# Antibody Fv variants against an AsnC family transcriptional regulator

The target is an AsnC family transcriptional regulator from Rhodobacterales: MTCVFIQIRCKPGTTYKVADEITLREIHSELYSTSGDFDLLMKVYIPEGQDVGKFINDNLLTIEGIERSLTTLTFKAF

Starting Fv, numbered sequentially along each chain: VH: EVQLQQSGAELVKPGASVKLSCTASGFTITYVFVHWVKQRPEKGLEWIGRINVQAGDTKYDPKFQDKATITADTSSNTAYLQLSSLTSEDTAVYYCAGGVFQLELYWGQGTTLTVSS VL: DIQMTQSPASLSASVGETVTITCRASGNLKKLLAWYQQKQGKSPQLLVYNAVSLLDGVPSRFSGSGSGTQYSLKINSLQPEDFGSYYCQHQYAGQQTFGGGTKLEIK

Predicted starting complex, target first:
């Protein structure tokens, strides 16, 4: 499993709708609302042997209300 | 390699309870949602429910709400399915499956449960 | 409570033929539909997710299609290893209902 963190910027007024859709699709391991330039932060585990970009595109970026996202790949947990 | 290893076959009497186990190897069980699926002999698949192991929350198909209890023990890297008040209708193979994105990506080998008087 | 009706329940076909299995839902699935293959005596395996997305490692002769309430799995040029049972599943966190299954047998 590959751990990634994804920050999500939502269109104005859509953050809770986007969070609800993420929860309904069970995309996340953890999901938080945040302050700053992004509205949501989530932690996701991607199966080995699967294309991370494809999984994110197919499962996250199709959700209405997402304005942009920033994916941070991880390499090692300490 | 990533594997889900299920407990062995069970033969139990009607009215009893049973607790089936599903142990992850090659990954930490908190990385996935663990699903349980029932398959009666020569029947289709029935989704029982799942646990978000990281958060501890569960969801069940309404048909199993009063039958099944799904738990996990992160220290043993194991998920459990407890079935109560067993009847012959509970005779089936039970699969655990690990997944993300509402997908069952890794499947255990199945545990055969036989409920017989 | 979305119900899933899968058809046909059983299907006989020869190696090299093309078959299509359908899954109809009582409500809009928003393409949150998966297809699983179960070979006899084995655990199910994921083939297609989100209606059309083929899991990496699955042969390209498999393809999914559909939207709304109606979805299909197409298997081009059947191979001997493709015989078994196929299930659709609604990818919904509240209730991940399976279809009734389609048994694909050699003619």
């Amino acid at each position: 499993m590959t751990c990634v963190f994804i920050q999500i910027r939502c269109k104005p007024g859509t953050t809770y709708k986007v969070a609800d859709e993420i929860t309904l699709r069970e995309i996340h391991s953890e999901l938080y609302s945040t302050s700053g330039d992004f509205d949501l932060l989530m932690k996701v585990y991607i199966p080995e042997g699967q294309d991370v970009g494809k999984f994110i595109n197919d499962n996250l970026l199709t959700i209405e209300g997402i304005e942009r996202s920033l994916t941070t790949l991880t390499f090692k947990a300490f | 390699e990533v594997q889900l290893q299920q407990s062995g076959a069970e033969l139990v009497k009607p009215g009893a309870s049973v607790k089936l186990s599903c142990t992850a190897s090659g990954f930490t069980i908190t990385y996935v949602f663990v699903h349980w699926v029932k398959q009666r002999p020569e029947k289709g698949l029935e989704w029982i429910g799942r646990i978000n192991v990281q958060a501890g929350d569960t969801k069940y198909d309404p048909k199993f709400q009063d039958k099944a209890t799904i738990t996990a023990d992160t220290s043993s890297n194991t998920a459990y399915l407890q079935l109560s008040s067993l009847t012959s209708e509970d005779t089936a193979v039970y699969y655990c499956a690990g997944g993300v994105f509402q997908l069952e990506l890794y499947w255990g080998q199945g545990t055969t449960l036989t409920v017989s008087s | 409570d979305i119900q899933m009706t899968q058809s046909p329940a059983s299907l006989s076909a020869s190696v090299g033929e093309t078959v299509t299995i359908t899954c109809r839902a009582s409500g809009n699935l928003k393409k949150l539909l998966a297809w699983y293959q179960q070979k006899q005596g084995k655990s199910p395996q994921l083939l297609v997710y989100n209606a059309v997305s083929l899991l990496d490692g699955v042969p390209s002769r498999f393809s999914g299609s559909g939207s709304g309430t109606q979805y299909s799995l197409k298997i081009n040029s059947l191979q001997p290893e493709d015989f078994g049972s196929y299930y659709c599943q609604h990818q919904y966190a509240g209730q991940q209902t399976f279809g009734g299954g389609t048994k694909l047998e050699i003619k």

All structures and binding changes described here are computed predictions, not measurements.

## Heavy-chain Y106W + light-chain L54R

Predicted binding is essentially unchanged. In CDR-H3, Trp106 keeps the tyrosine's contact with target Met1 and reaches target Pro47, which heavy-chain Val100 releases. Light-chain position 54 bonds to target Lys54 through its backbone, with either side chain. The starting design remains the incumbent.

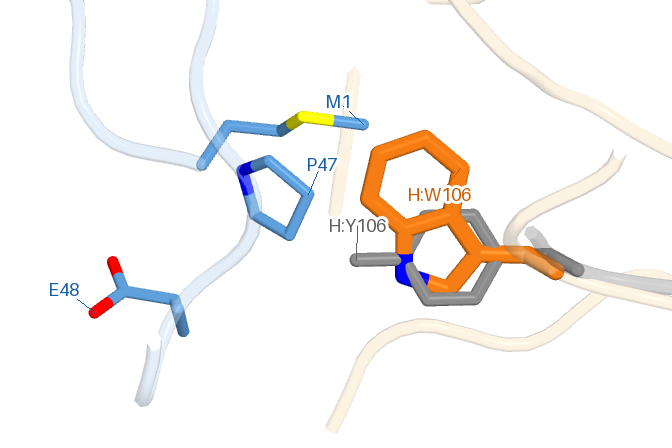
Heavy-chain Y106W near target Met1, Pro47 and Glu48, with the old side chain gray, the new one orange and target residues blue. Throughout, dashed lines are the polar contacts of just the one model drawn; some don't hold up in repeat predictions, and the text doesn't count them.

## Heavy-chain F33Y

This CDR-H1 mutation is expected to help. The ring still rests against target Glu26, and the variant adds a hydrogen bond to the backbone of target His28. The new hydroxyl probably supplies a polar anchor without sacrificing packing. Tyr33 is carried forward.

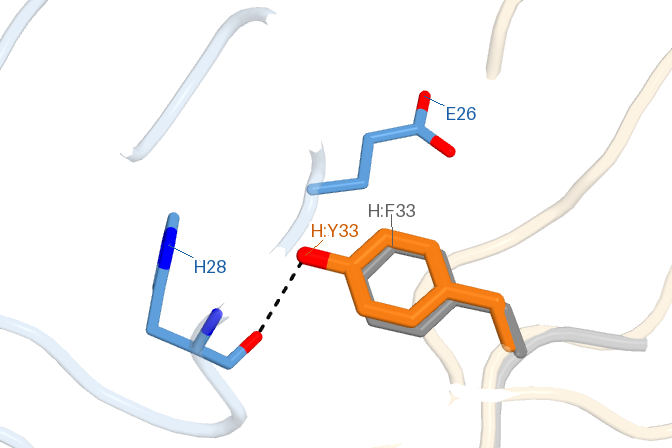
Heavy-chain F33Y with target Glu26 and His28.

## Heavy-chain F101M + light-chain L55F

The pair makes little difference to predicted binding and is not adopted. In CDR-H3, Met101 preserves the backbone hydrogen bond to target Glu26 and the contacts with target Ile27, Phe55 and Asn59, but not those with Val44 and Ile46. Light-chain Phe55 only grazes target Gln50, against which the leucine packed. The deeper reach of Phe101 may be dispensable.

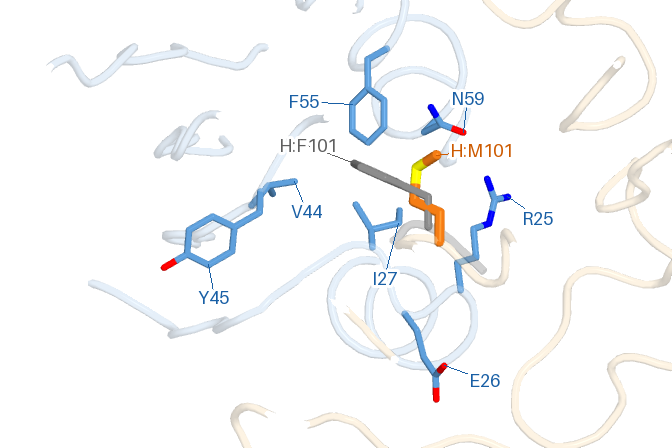
Heavy-chain F101M among target residues including Glu26, Ile27, Val44 and Phe55.

## Heavy-chain F101A

Alanine comes out ahead in the prediction and joins the incumbent. Like methionine, it gives up target Val44 and Ile46 while keeping the backbone bond and the other contacts. Target Glu26 now gains hydrogen bonds from heavy-chain His35 and light-chain Gln96, although heavy-chain Glu104 also brings a like charge close. A small side chain plausibly lets the Fv settle around the target glutamate.

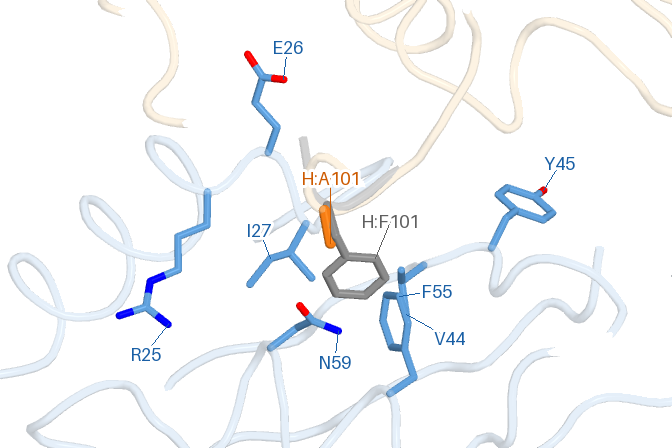
Heavy-chain F101A with target Glu26, Ile27, Phe55, Asn59 and their neighbors.

## Heavy-chain Q54L

Predicted binding is reduced, so Gln54 stays. This CDR-H2 glutamine lies against target Glu30, whereas leucine only brushes target Ser29 and Glu30. Heavy-chain His35 and light-chain Gln96 also lose their bonds to target Glu26. A nonpolar side chain seems poorly suited to this polar strand.

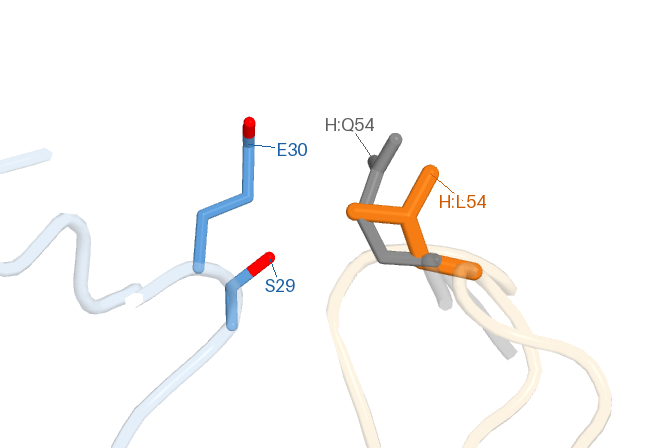
Heavy-chain Q54L beside target Ser29 and Glu30.

## Heavy-chain L103Q

The prediction is about level, and the incumbent stands. This CDR-H3 position trades packing against target Phe55 for a hydrogen bond to target Gln50. Heavy-chain Val100 picks up target Phe55 and Pro47, while light-chain Gln96 loses its bond to target Glu26. Gains and losses appear to cancel.

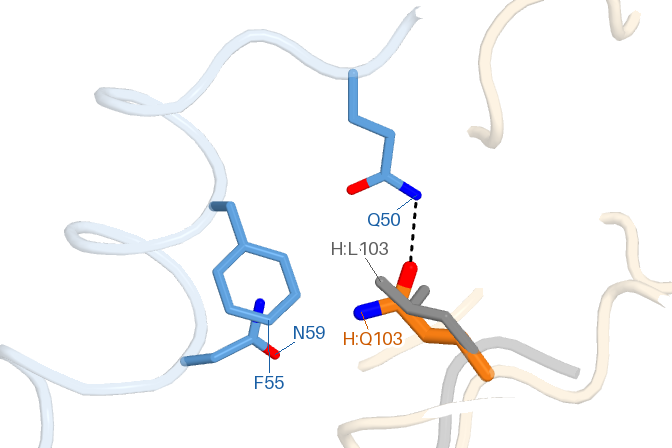
Heavy-chain L103Q with target Gln50, Phe55 and Asn59.

## Heavy-chain A101I + Y106Q

This variant falls far behind in the prediction and is dropped. Ile101 touches target Glu26 and Ile27 but lacks alanine's backbone bond and its contacts with target Phe55 and Asn59. Gln106 has no lasting contact, where tyrosine grazed target Met1. Heavy-chain Leu105 also leaves target Pro47, suggesting that CDR-H3 sits differently.

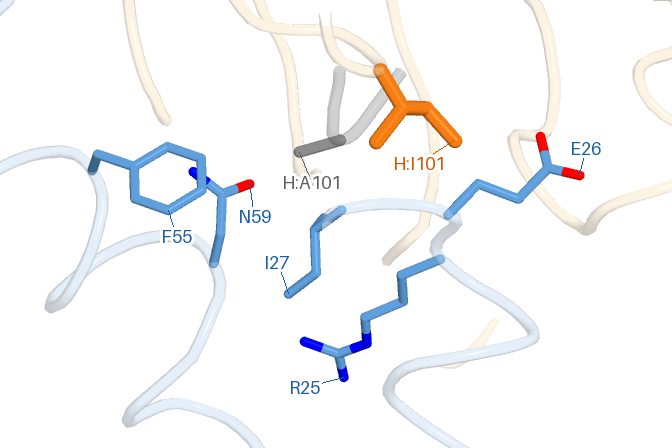
Heavy-chain A101I, from the paired variant, near target Glu26, Ile27, Phe55 and Asn59.

## Heavy-chain A101I

Alone, isoleucine is expected to hurt, though less severely, and Ala101 is retained. It matches alanine's direct contacts, yet target Glu26 loses its bonds to heavy-chain His35 and light-chain Gln96. Phenylalanine and methionine lacked those bonds too, consistent with bulk hindering the fit. The milder loss implies that Y106Q contributed to the preceding result.

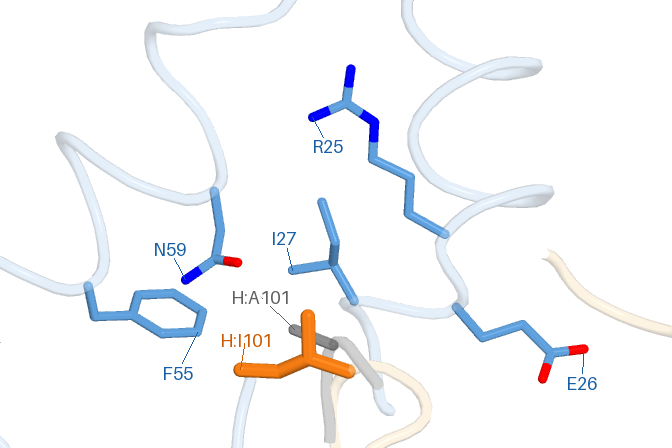
Heavy-chain A101I alone, with target Glu26, Ile27, Phe55 and Asn59.

## Heavy-chain R50K + light-chain N50D

Predicted binding is sharply reduced, and neither mutation is kept. In CDR-H2, Lys50 maintains arginine's salt bridge to target Glu26. In CDR-L2, Asp50 loses asparagine's hydrogen bond to target Asn59 and places a negative charge near target Asp58. Repulsion is a plausible cause, but the lysine may share responsibility.

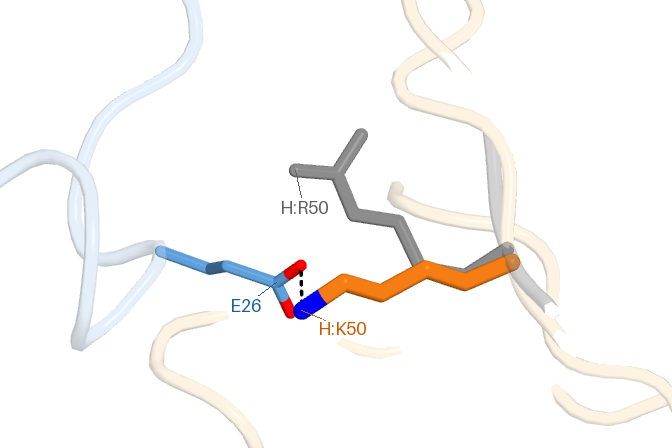
Heavy-chain R50K facing target Glu26.

## Heavy-chain L103Q + light-chain Q91R

Predicted binding is improved, and this variant becomes the incumbent. Heavy-chain Gln103 again exchanges target Phe55 for a bond to target Gln50. In CDR-L3, Gln91 only skimmed target Leu24, but Arg91 forms a salt bridge with target Glu26. Because L103Q alone was neutral, the arginine probably drives the gain, perhaps also offsetting the nearby charge of heavy-chain Glu104.

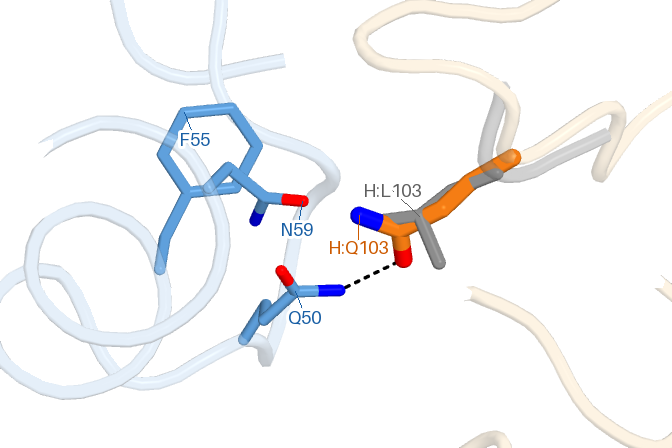
Heavy-chain L103Q, from the paired variant, with target Gln50, Phe55 and Asn59.

## Heavy-chain Q54Y + light-chain L32D

These mutations come out behind in the prediction and are set aside. Heavy-chain Tyr54 keeps the packing against target Glu30 and adds hydrogen bonds to target Glu30 and Tyr32. In CDR-L1, however, Asp32 loses leucine's contact with target Arg25 and forms no salt bridge in its place. Light-chain Asn50 also releases target Asn59. These losses may outweigh the new bonds, though neither mutation is tested alone.

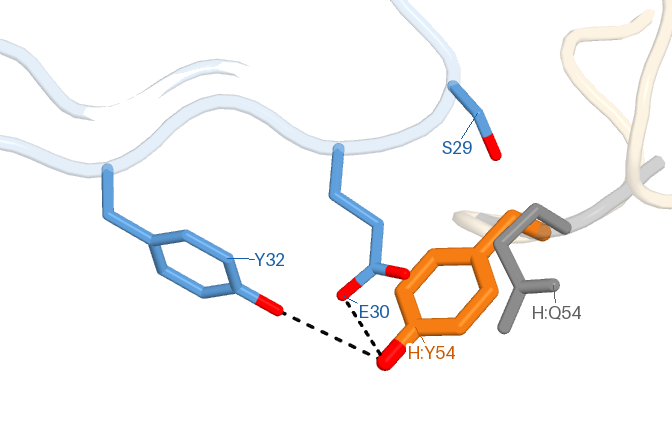
Heavy-chain Q54Y with target Ser29, Glu30 and Tyr32.

## Heavy-chain N52Q

Lengthening this CDR-H2 side chain is expected to hurt greatly, so Asn52 remains. Asparagine bonds to the backbone of target Ser29, while glutamine makes only glancing contact there and at target His28. Heavy-chain Gln54 loses target Glu30, and heavy-chain His35 loses target Glu26. The extra methylene probably misplaces the amide and unsettles its surroundings.

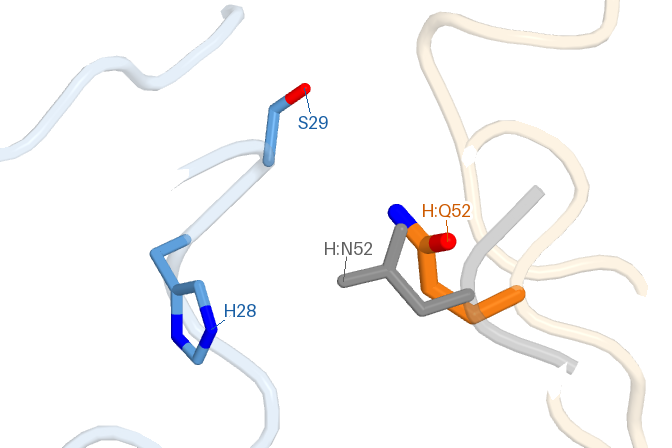
Heavy-chain N52Q beside target His28 and Ser29.

## Heavy-chain A55N + light-chain A93G

The prediction favors this pair, and both mutations enter the incumbent. Neither alanine held a stable contact. Asn55 in CDR-H2 now lightly touches target His28 and Ser29, and Gly93 in CDR-L3 lightly touches target Leu24. Light-chain Asn50 gains a bond to the backbone of target Asp58. These small changes do not clearly explain the gain or assign it to either mutation.

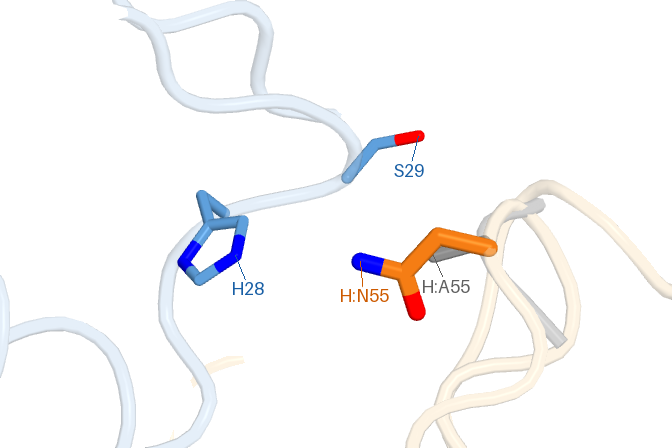
Heavy-chain A55N near target His28 and Ser29.

## Heavy-chain N52K + E104L

Predicted binding is reduced, leaving the incumbent in place. Lys52 keeps the bond to the backbone of target Ser29, but bonds to the side chain of target His28 instead of its backbone. Leu104 removes the like charge near target Glu26 and makes no stable contact. Heavy-chain Tyr33 loses packing against target His28, and heavy-chain His35 its bond to target Glu26. Any electrostatic relief appears insufficient to compensate.

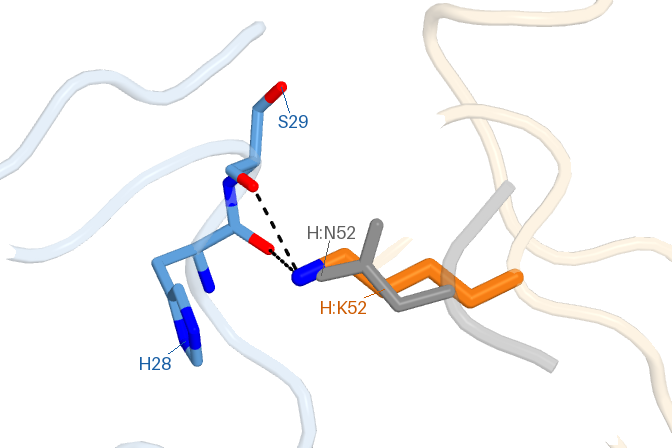
Heavy-chain N52K with target His28 and Ser29.

## Heavy-chain N52K + Q54L

This combination also trails in the prediction and is discarded. Lys52 bonds to the backbone of target Ser29 but not His28, and Leu54 touches target Glu30 but no longer Ser29. Heavy-chain Tyr33 loses both its bond and its packing at target His28. Q54L was unfavorable alone on an earlier incumbent, so the lysine's share is uncertain.

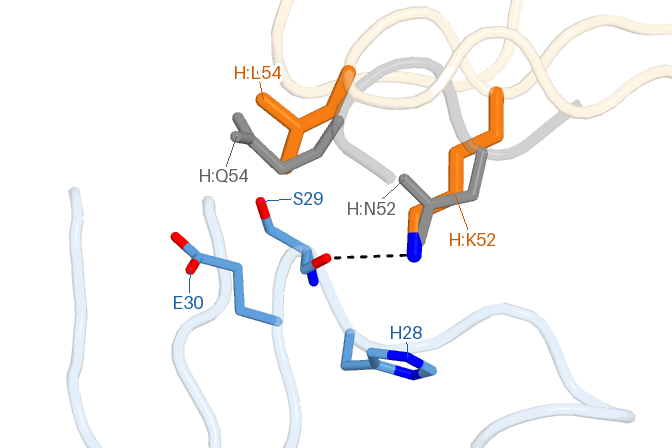
Heavy-chain N52K + Q54L along target His28, Ser29 and Glu30.

## Heavy-chain L105Y

A large reduction in binding is predicted, and Leu105 is kept. Tyrosine preserves this CDR-H3 position's contact with target Pro47 and adds a hydrogen bond to target Gln50. Elsewhere, target His28 loses its packing with heavy-chain Tyr33 and its bond to heavy-chain Asn52, and target Glu26 loses heavy-chain His35. The larger ring may shift the Fv away from these anchors.

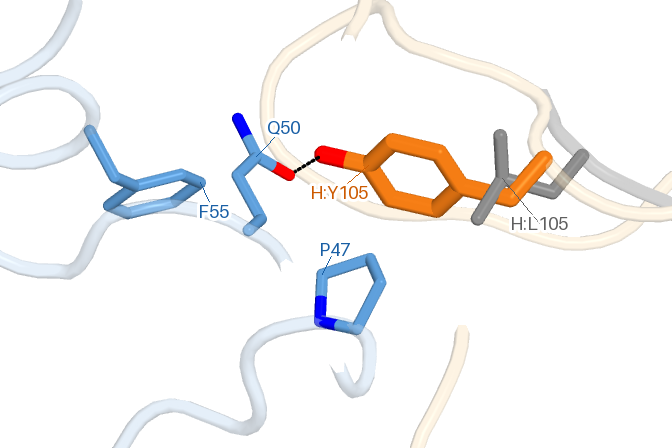
Heavy-chain L105Y with target Pro47, Gln50 and Phe55.

## Final design and target preferences

The best design carries heavy-chain F33Y + A55N + F101A + L103Q and light-chain Q91R + A93G. It comes out far ahead of the start in the prediction, with a confidently modelled interface.

Final Fv: VH: EVQLQQSGAELVKPGASVKLSCTASGFTITYVYVHWVKQRPEKGLEWIGRINVQNGDTKYDPKFQDKATITADTSSNTAYLQLSSLTSEDTAVYYCAGGVAQQELYWGQGTTLTVSS VL: DIQMTQSPASLSASVGETVTITCRASGNLKKLLAWYQQKQGKSPQLLVYNAVSLLDGVPSRFSGSGSGTQYSLKINSLQPEDFGSYYCQHRYGGQQTFGGGTKLEIK

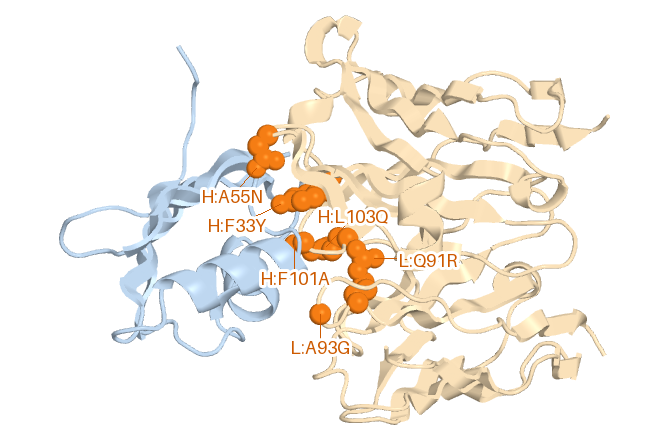
The final complex, with the target pale blue, the binder pale orange and side chains that differ from the start as orange spheres.

The predictions favor surrounding target Glu26 with positive charges and hydrogen-bond donors: heavy-chain Arg50 and His35, and light-chain Arg91 and Gln96. Heavy-chain position 101 does best small, bonding to that glutamate through its backbone while touching target Ile27, Phe55 and Asn59. Along target His28 to Glu30, the preference is for well-placed polar groups, namely heavy-chain Tyr33, Asn52 and Gln54. In supporting contacts, heavy-chain Leu105 meets target Pro47, light-chain Leu32 meets target Arg25, and light-chain Asn50 bonds to target Asp58 and Asn59.

The predictions disfavor bulk at heavy-chain 101, tyrosine at 105, longer side chains at 52 and leucine at 54. Aspartate at light-chain 32 or 50 is also suspect, although each appears only in a pair. A new local hydrogen bond is not expected to help when it comes at the cost of contacts around target Glu26 and His28.